Mutations in a helical minibinder directed at a tetratricopeptide repeat protein

The binder covers a mostly helical surface of a tetratricopeptide repeat protein from Gammaproteobacteria, where aromatic and aliphatic side chains lie among charged ones. All structures and binding outcomes described here are computed, and none comes from an assay.

Target sequence: GKAIPELQQAVRANPKDSEALGALGQAYSQKGDRANAVANLEKALALDPHSSNNDKWNSLLKVNRYWLAIQQGVAALKANNPDRAERLFRQARNVD

Starting binder, 64 residues: SIRDEVYARVFKLLVELNPDVYEGLPASIKERIEREVKRKSKETGKSKIQLELEAFAEEVEKLL

Modelled complex:
Amino acid sequence: GKAIPELQQAVRANPKDSEALGALGQAYSQKGDRANAVANLEKALALDPHSSNNDKWNSLLKVNRYWLAIQQGVAALKANNPDRAERLFRQARNVD
Amino acid sequence: SIRDEVYARVFKLLVELNPDVYEGLPASIKERIEREVKRKSKETGKSKIQLELEAFAEEVEKLL
Repeated sequence: GKAIPELQQAVRANPKDSEALGALGQAYSQKGDRANAVANLEKALALDPHSSNNDKWNSLLKVNRYWLAIQQGVAALKANNPDRAERLFRQARNVD
Repeated sequence: SIRDEVYARVFKLLVELNPDVYEGLPASIKERIEREVKRKSKETGKSKIQLELEAFAEEVEKLL
């Protein structure tokens, strides 16, 4: 697949290119960059909800949302915000 | 305390999300967590449940 910088340029040139957004989200997911994966996959699905890639994008979105919520919940604990951590861990539990 | 009840709920949630992480930890790691909780409790005045949660969250973070 294309490298992230190439995909970023494609998205900058056409921000409504759902295929480029989906590919970028998948590339971020493979890199373990959960926040960027979710952001790009959400945009792709919003622009093209009936894409042939729908199942793949939704599966990646679920996995990355789960781990992002855990990551954010742990960060909230480090910030001494257990109420926020509780909400984020409940969010992770509810993915699916 | 009310804060301790929140920490206890959060701990249960994190264990539910990562059951193998806590139950599968080697005994040496669990002993290290217990030692750090005892040490930090004396130094900081934080409750045991807050410190246990923080220690477990650090182990979960290593897997992120």

The nonpolar part of the site includes target Tyr66, Trp67, Ile70, Val74, Leu77, Pro82 and Phe89, bordered by Lys78, Asn80, Glu86, Arg90 and Arg93. The binder meets it mainly with helices 1 and 4. Every mutation is in the binder, and each trial is made on and compared with the current lead, initially the starting design.

Trial 1. Arg3Glu/Leu14Ile alters helix 1, where Arg3 hydrogen-bonds to target Asn80 and rests on Pro82, and Leu14 touches target Phe89. Given these mutations, the binder will likely bind no differently, and the lead stands. Ile14 keeps the Phe89 contact. Glu3 makes no lasting contact, but binder Gln50 now bonds to Asn80, which may compensate.

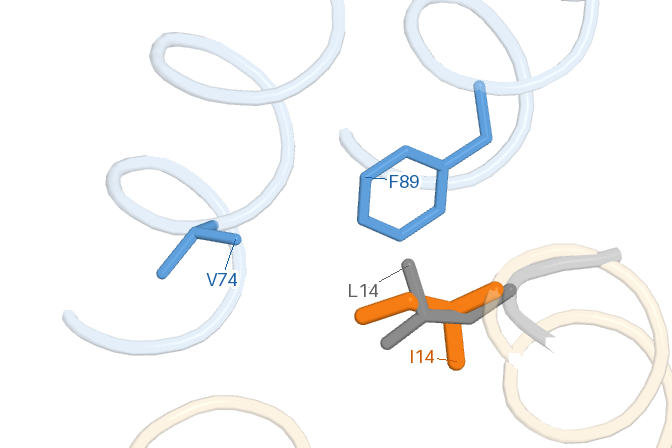
Leu14Ile near target Val74 and Phe89, with the old side chain gray, the new one orange and target residues blue. These views use one predicted model apiece and draw its polar contacts as dashes; the text follows the consensus of the predictions, so the two can differ.

Trial 2. Leu53Phe replaces a helix 4 leucine that lies against target Leu77. The variant is predicted to be severely impaired and is set aside. It cannot be placed reliably on the target, so its contacts are unknown. A rigid aromatic ring may need more room than this position offers.

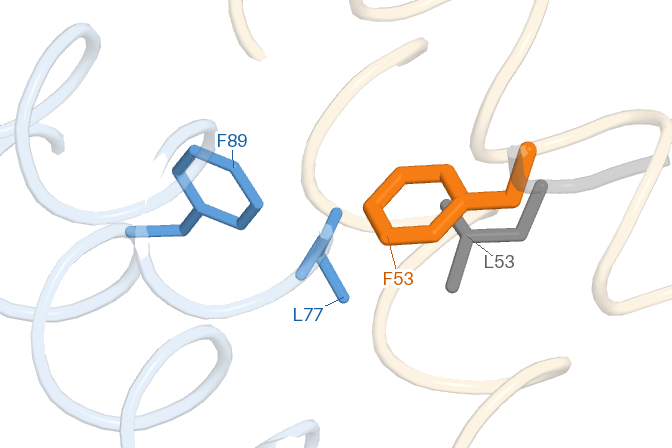
Leu53Phe with target Leu77 and Phe89.

Trial 3. Tyr7Trp changes a helix 1 residue that hydrogen-bonds to target Asn80 and touches Pro82. The mutation weakens predicted affinity and is not kept. Trp7 touches Leu77, Asn80 and Pro82 without the hydrogen bond, while binder Gln50 bonds to Asn80 and binder Val10 shifts from Leu77 to Pro82. The larger ring may disturb the packing around it.

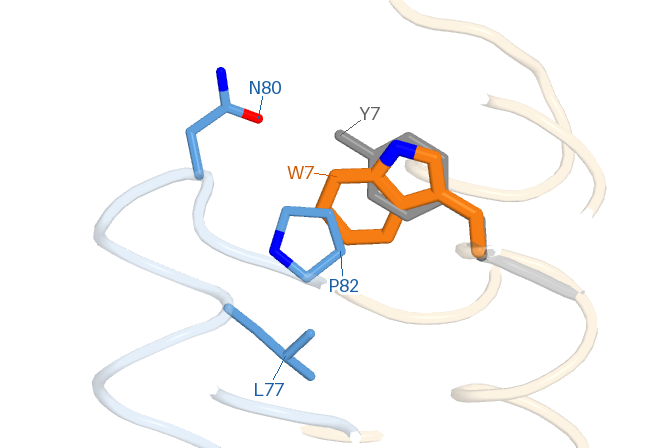
Tyr7Trp with target Leu77, Asn80 and Pro82.

Trial 4. Ala57Val enlarges a helix 4 residue facing target Val74. With valine here, the binder is expected to bind about as well, so alanine stays. Val57 still meets Val74, which binder Leu64 now also reaches, and binder Val6 touches target Asp83. There appears to be room for a little more bulk, but no reward for it.

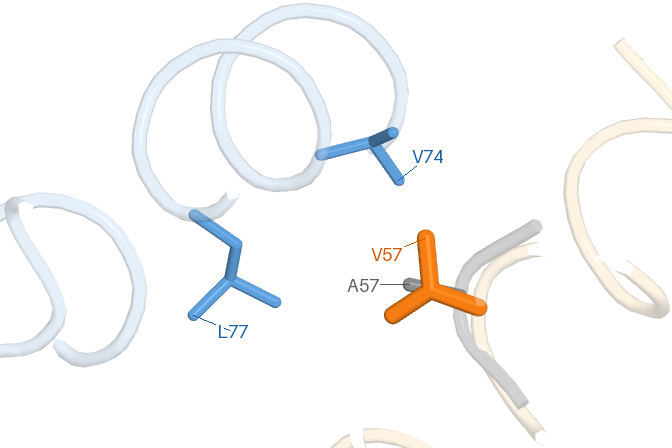
Ala57Val with target Val74 and Leu77.

Trial 5. Val10Ala trims a helix 1 side chain that contacts target Leu77, Glu86 and Phe89. Predicted binding is improved, and the variant becomes the current lead. Ala10 keeps Glu86 and Phe89 but gives up Leu77. Binder Val6 gains target Asp83, and binder Glu61 leaves Val74. A smaller side chain, and one that favors helices, may let helix 1 settle more comfortably against the target.

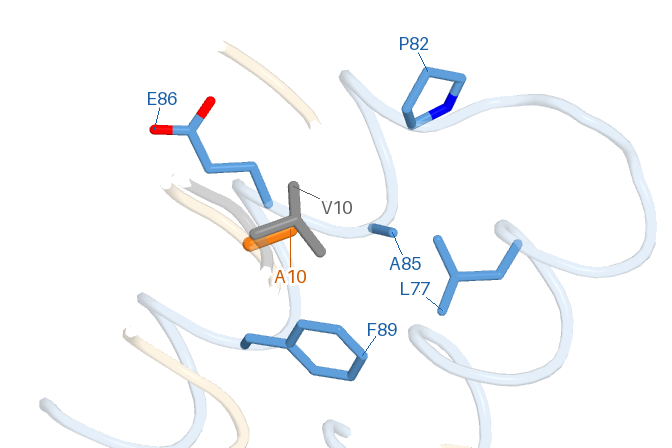
Val10Ala with target Leu77, Pro82, Ala85, Glu86 and Phe89.

Trial 6. Glu58Ala removes a helix 4 charge that has no lasting contact with the target. Computed affinity stays essentially as it is, and Glu58 is retained. Ala58 is likewise out of contact, although binder Glu61 returns to target Val74. The position probably lies too far out to matter much.

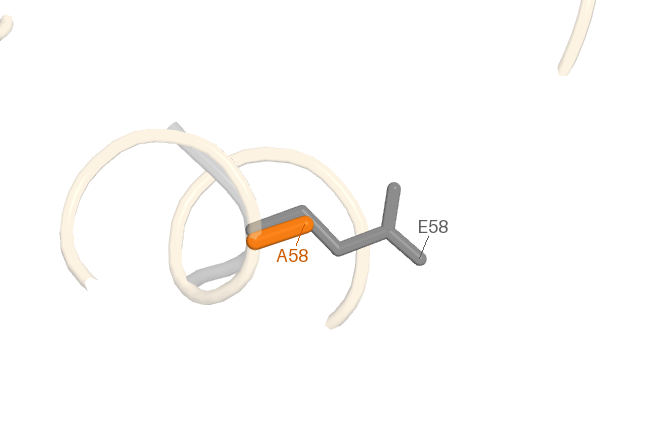
Glu58Ala, with no target residue close enough to be drawn.

Trial 7. Tyr7Phe removes the hydroxyl from a residue that bonds to target Asn80 and rests on Pro82. The binder will likely bind no differently, and tyrosine stays. Phe7 keeps Pro82 and loses the hydrogen bond. That bond thus seems dispensable, which points to ring size as the likelier problem with Trp7.

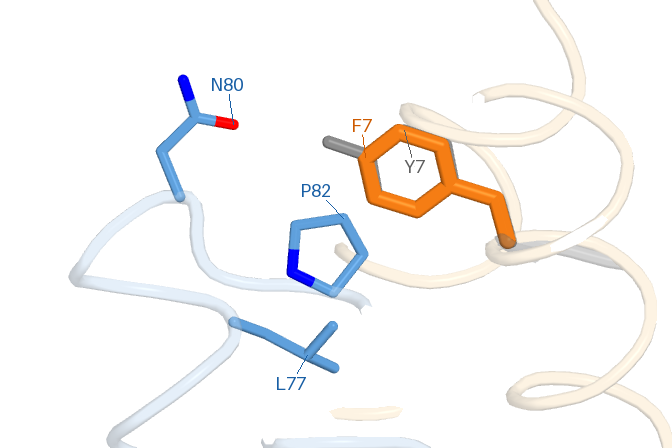
Tyr7Phe with target Leu77, Asn80 and Pro82.

Trial 8. Ile2Pro/Asn18Met changes Ile2, which is clear of the target at the start of helix 1, and Asn18, a loop residue that only grazes target Trp67 and Ile70. Modelled binding is improved, and both mutations enter the current lead. Met18 lies against Trp67, Pro2 makes no contact, and binder Glu61 regains target Val74. Flexible, nonpolar methionine plausibly suits the indole ring, while proline is often well accommodated at the start of a helix. Their contributions cannot be separated.

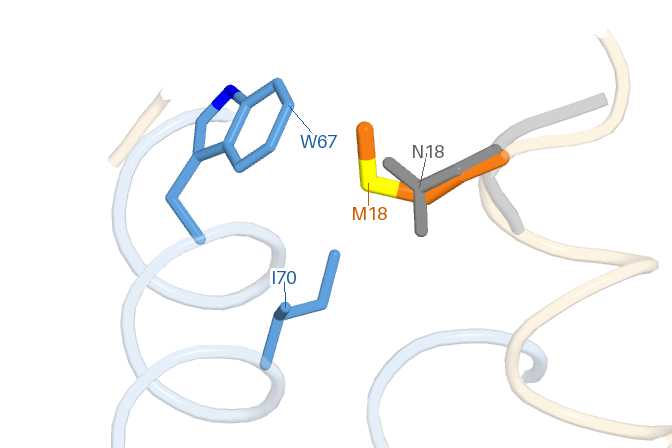
Asn18Met with target Trp67 and Ile70.

Trial 9. Leu17Trp replaces a helix 1 residue nestled among target Tyr66, Ile70, Phe89, Ala92 and Arg93, with a backbone hydrogen bond to Tyr66. The mutation sharply weakens predicted affinity and is dropped. No dependable bound arrangement emerges. Leucine seems to fill this hollow already, leaving too little space for an indole.

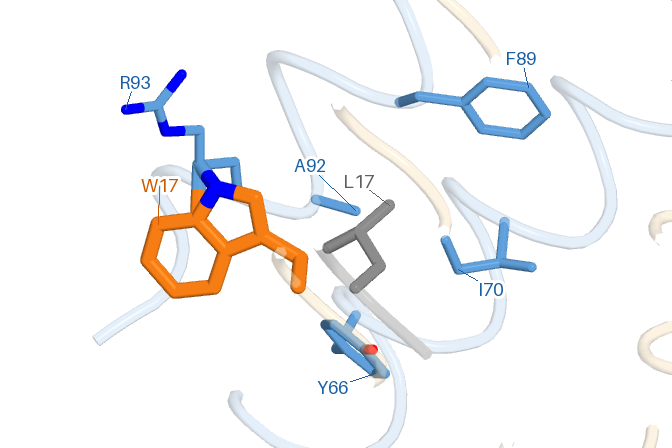
Leu17Trp with target Tyr66, Ile70, Phe89, Ala92 and Arg93.

Trial 10. Ala10Val/Met18Asn/Ile29Glu restores two starting residues and puts a charge in helix 3. Ala10 touches target Glu86 and Phe89, Met18 touches Trp67, and Ile29 is away from the target. The binder is expected to bind about as well, and the lead stands. Val10 regains Leu77, Asn18 again only brushes Trp67 and Ile70, and Glu29 makes no contact. The contacts do not explain why the reversions cost nothing evident. Glu29 may offset them, or the benefits of Ala10 and Met18 may depend on context.

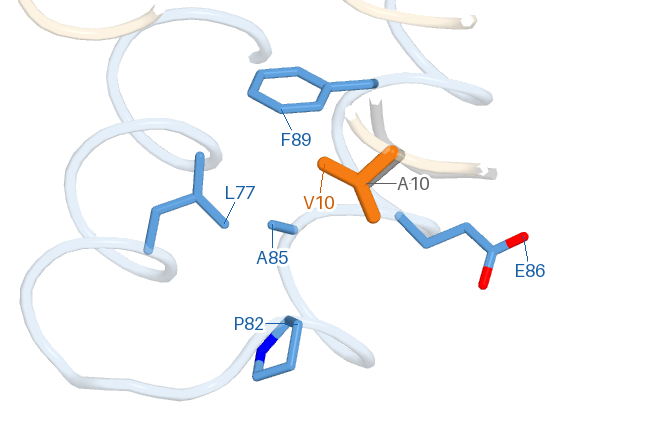
Ala10Val with target Leu77, Pro82, Ala85, Glu86 and Phe89.

Trial 11. Tyr7Phe is tried again, now in a lead carrying Pro2 and Met18, where Tyr7 still contacts target Asn80 and Pro82. Predicted binding is essentially unchanged, and tyrosine remains. Phe7 again holds only Pro82, supporting the inference that the hydroxyl adds little.

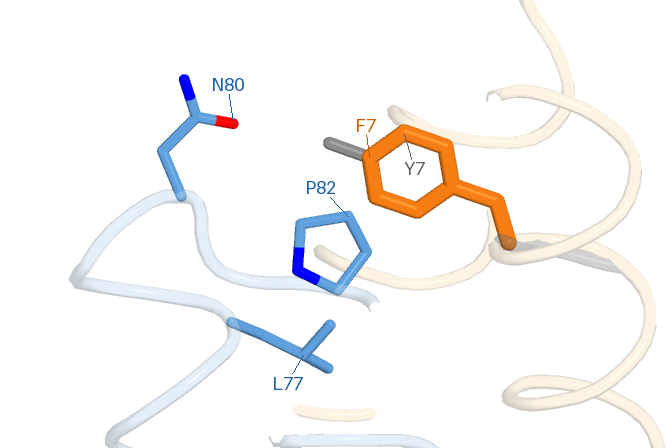
Tyr7Phe with target Leu77, Asn80 and Pro82.

Trial 12. Arg3Lys keeps the positive charge of a residue that bonds to target Asn80 and leans on Pro82. It leaves computed affinity about where it was and is not adopted. Lys3 loses the bond and barely reaches Pro82. Together with trial 1, this suggests that the contacts of Arg3 are peripheral.

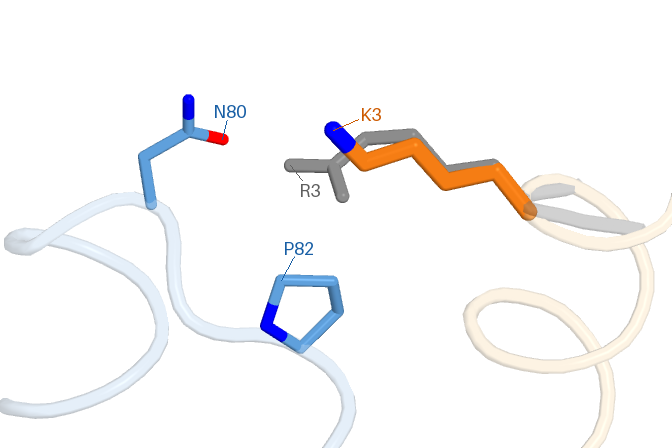
Arg3Lys with target Asn80 and Pro82.

Trial 13. Leu14Gln/Leu64Phe changes Leu14, which touches target Phe89, and the C-terminal Leu64, which lies against target Trp67, Ile70 and Gln71. With this pair, the binder will likely bind far worse, so neither is kept. Its position on the target is too uncertain to assign contacts. A polar amide beside Phe89 could be costly, as could a bulky ring at the terminus, and the trial does not distinguish them.

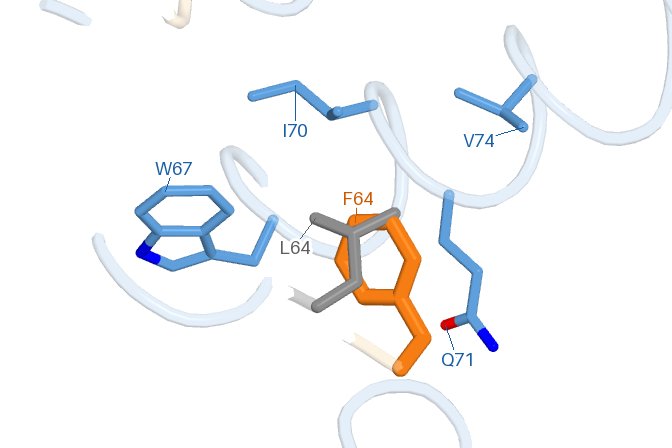
Leu64Phe with target Trp67, Ile70, Gln71 and Val74.

Trial 14. Ala10Ile/Leu63Ala enlarges the residue facing target Glu86 and Phe89 and shortens a helix 4 residue that has no lasting target contact. Modelled binding is impaired, and the lead stands. Ile10 additionally reaches Leu77 and Pro82, but binder Arg3 loses Asn80 and Pro82, and binder Val6 loses Asp83. Isoleucine may prop the start of helix 1 off the target. Ala63 makes no contact but could affect the binder's own packing.

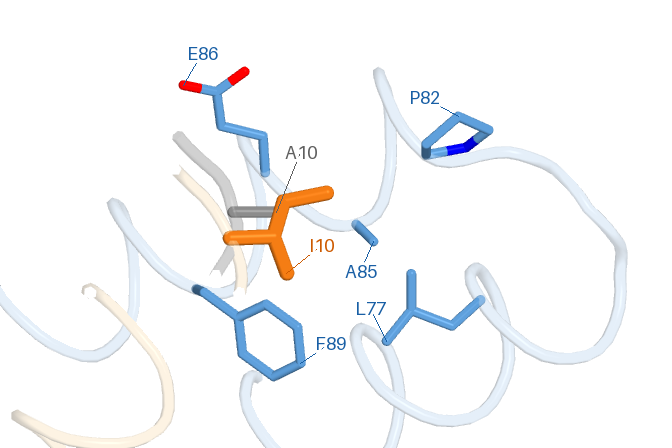
Ala10Ile with target Leu77, Pro82, Ala85, Glu86 and Phe89.

Trial 15. Leu13Phe/Glu16Arg/Leu17Ile alters the end of helix 1. Leu13 touches target Glu86, Phe89, Arg90 and Arg93, Glu16 forms a salt bridge with Arg93, and Leu17 fills the hollow beside target Tyr66. The combination weakens predicted affinity and is discarded. Phe13 keeps the same partners, whereas Arg16 brings a like charge close to Arg93. Ile17 retains the backbone bond to Tyr66 but no longer packs against it, and binder Ala57 leaves target Val74. Charge repulsion is a plausible cause, though it is not isolated.

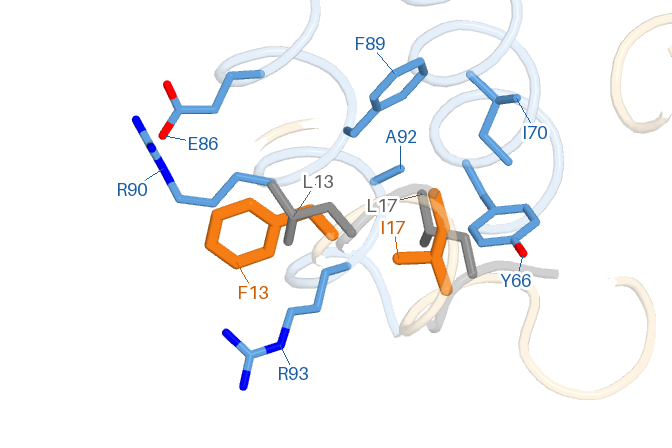
Leu17Ile and Leu13Phe with target Tyr66, Ile70, Glu86, Phe89, Arg90, Ala92 and Arg93.

Trial 16. Tyr7Glu/Ala57Tyr/Leu64Ile spans the interface: Tyr7 contacts target Asn80 and Pro82, Ala57 contacts Val74, and Leu64 contacts Trp67, Ile70 and Gln71. The binder is expected to bind much worse, and the lead stands. Glu7 keeps only Pro82, Tyr57 still meets Val74, and Ile64 holds only Trp67. Loss of the ring at position 7, crowding at 57 and a poorer fit at 64 could each contribute.

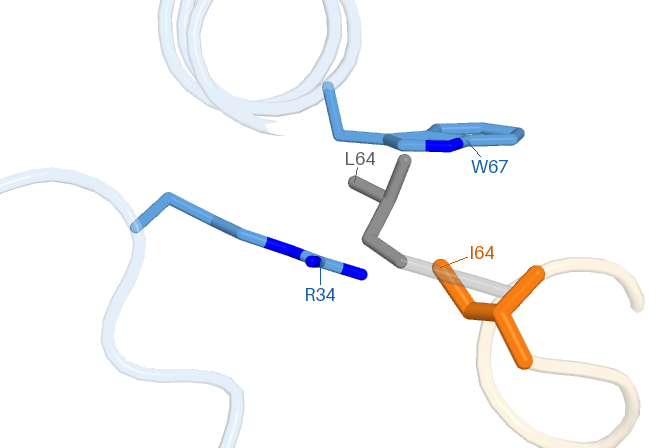
Leu64Ile with target Arg34 and Trp67, the old binder laid onto the new pose.

Trial 17. Ile29Val/Glu52Gln/Leu53Ala changes two residues without lasting target contacts, in helices 3 and 4, along with Leu53, which lies against target Leu77. Predicted binding is improved, and all three mutations join the current lead. Val29 and Gln52 remain out of contact, and Ala53 only skims Leu77. However, binder Tyr7 now reaches Leu77, Leu14 reaches target Val74, and Gln50 bonds to target Asn80. Less bulk at position 53 may let the surfaces draw closer, consistent with the Phe53 result, although the other two mutations may share the credit.

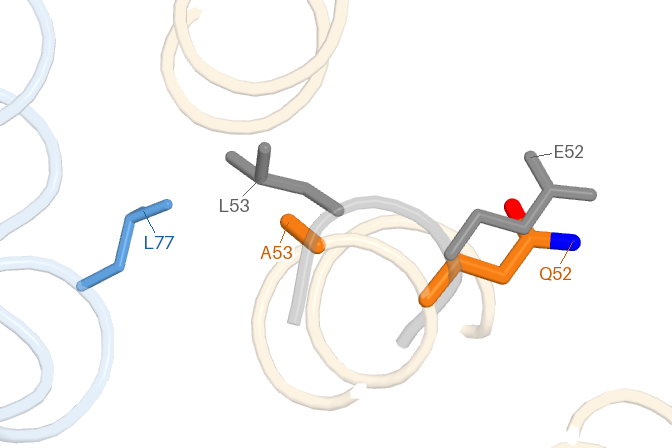
Leu53Ala and Glu52Gln with target Leu77.

Trial 18. Leu14Lys/Glu16Asp/Glu61Leu changes Leu14, now against target Val74 and Phe89, and two salt-bridging glutamates. Glu16 pairs with target Arg93, while Glu61 pairs with target Lys78 and touches Val74. The set greatly weakens computed affinity and is not kept. No trustworthy complex is obtained. Lys14 would put a charge on a nonpolar patch, Asp16 has a shorter reach, and Leu61 cannot form a salt bridge, so any of them may be responsible.

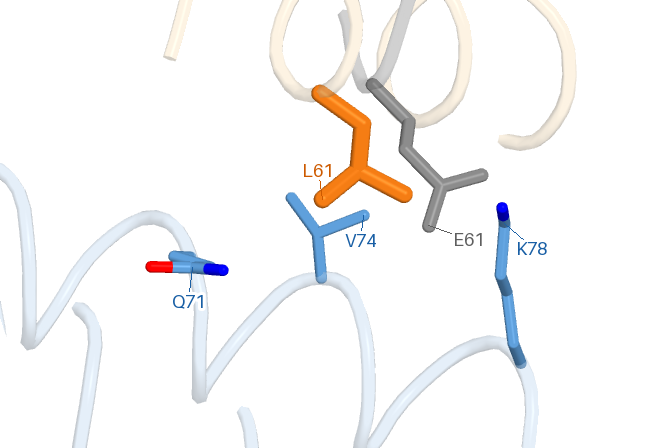
Glu61Leu with target Gln71, Val74 and Lys78.

Trial 19. Glu58Arg reverses the charge of a residue that, in the current lead, touches target Lys78. The binder will likely bind no differently, and glutamate stays. Arg58 also lies against Lys78. As with Ala58, charge seems to count for little here, perhaps because the position is exposed to solvent.

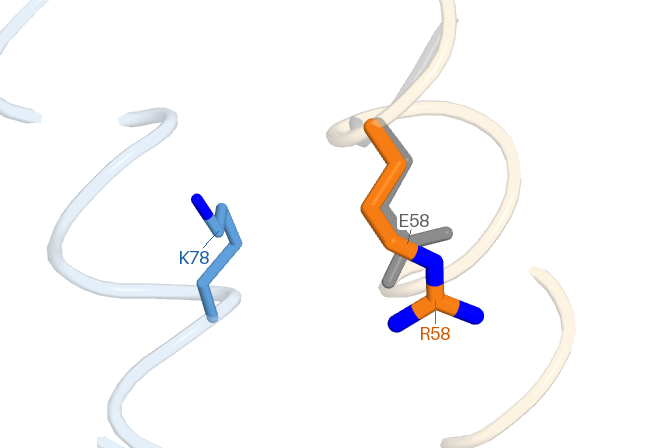
Glu58Arg with target Lys78.

The best design is the lead from trial 17, carrying Ile2Pro/Val10Ala/Asn18Met/Ile29Val/Glu52Gln/Leu53Ala. It is predicted to bind far better than the starting design, and its interface is modelled with confidence.

Final binder: SPRDEVYARAFKLLVELMPDVYEGLPASVKERIEREVKRKSKETGKSKIQLQAEAFAEEVEKLL

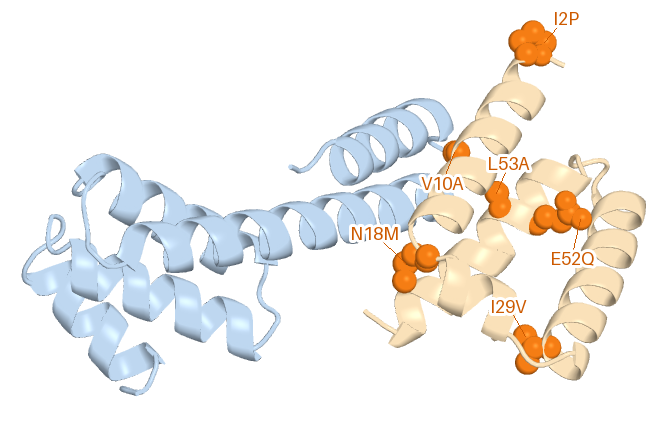
The whole final complex, with the target pale blue, the binder pale orange and side chains that differ from the start as orange spheres.

The predictions favor a close fit of moderately sized nonpolar side chains. Binder Leu13, Leu14 and Leu17 surround target Phe89, with Leu17 in the hollow by Tyr66, while Leu64 and Met18 cover target Trp67, though the benefit of methionine is uncertain. Small residues are favored at binder positions 10 and 53, with alanine or valine at 57 and a tyrosine or phenylalanine ring at 7, over target Pro82. At the rim, the best design keeps salt bridges from binder Arg9 to target Glu86, Glu16 to Arg93 and Glu61 to Lys78, although none is tested alone. Binder positions 3 and 58 appear tolerant.

The clearest things to avoid are tryptophan at binder positions 7 and 17 and phenylalanine at 53. Combined mutations also argue, less directly, against isoleucine at 10, polar or charged residues at 14, a positive charge at 16, tyrosine at 57 and replacing Leu64. On this surface, making room tends to serve predicted binding better than adding bulk.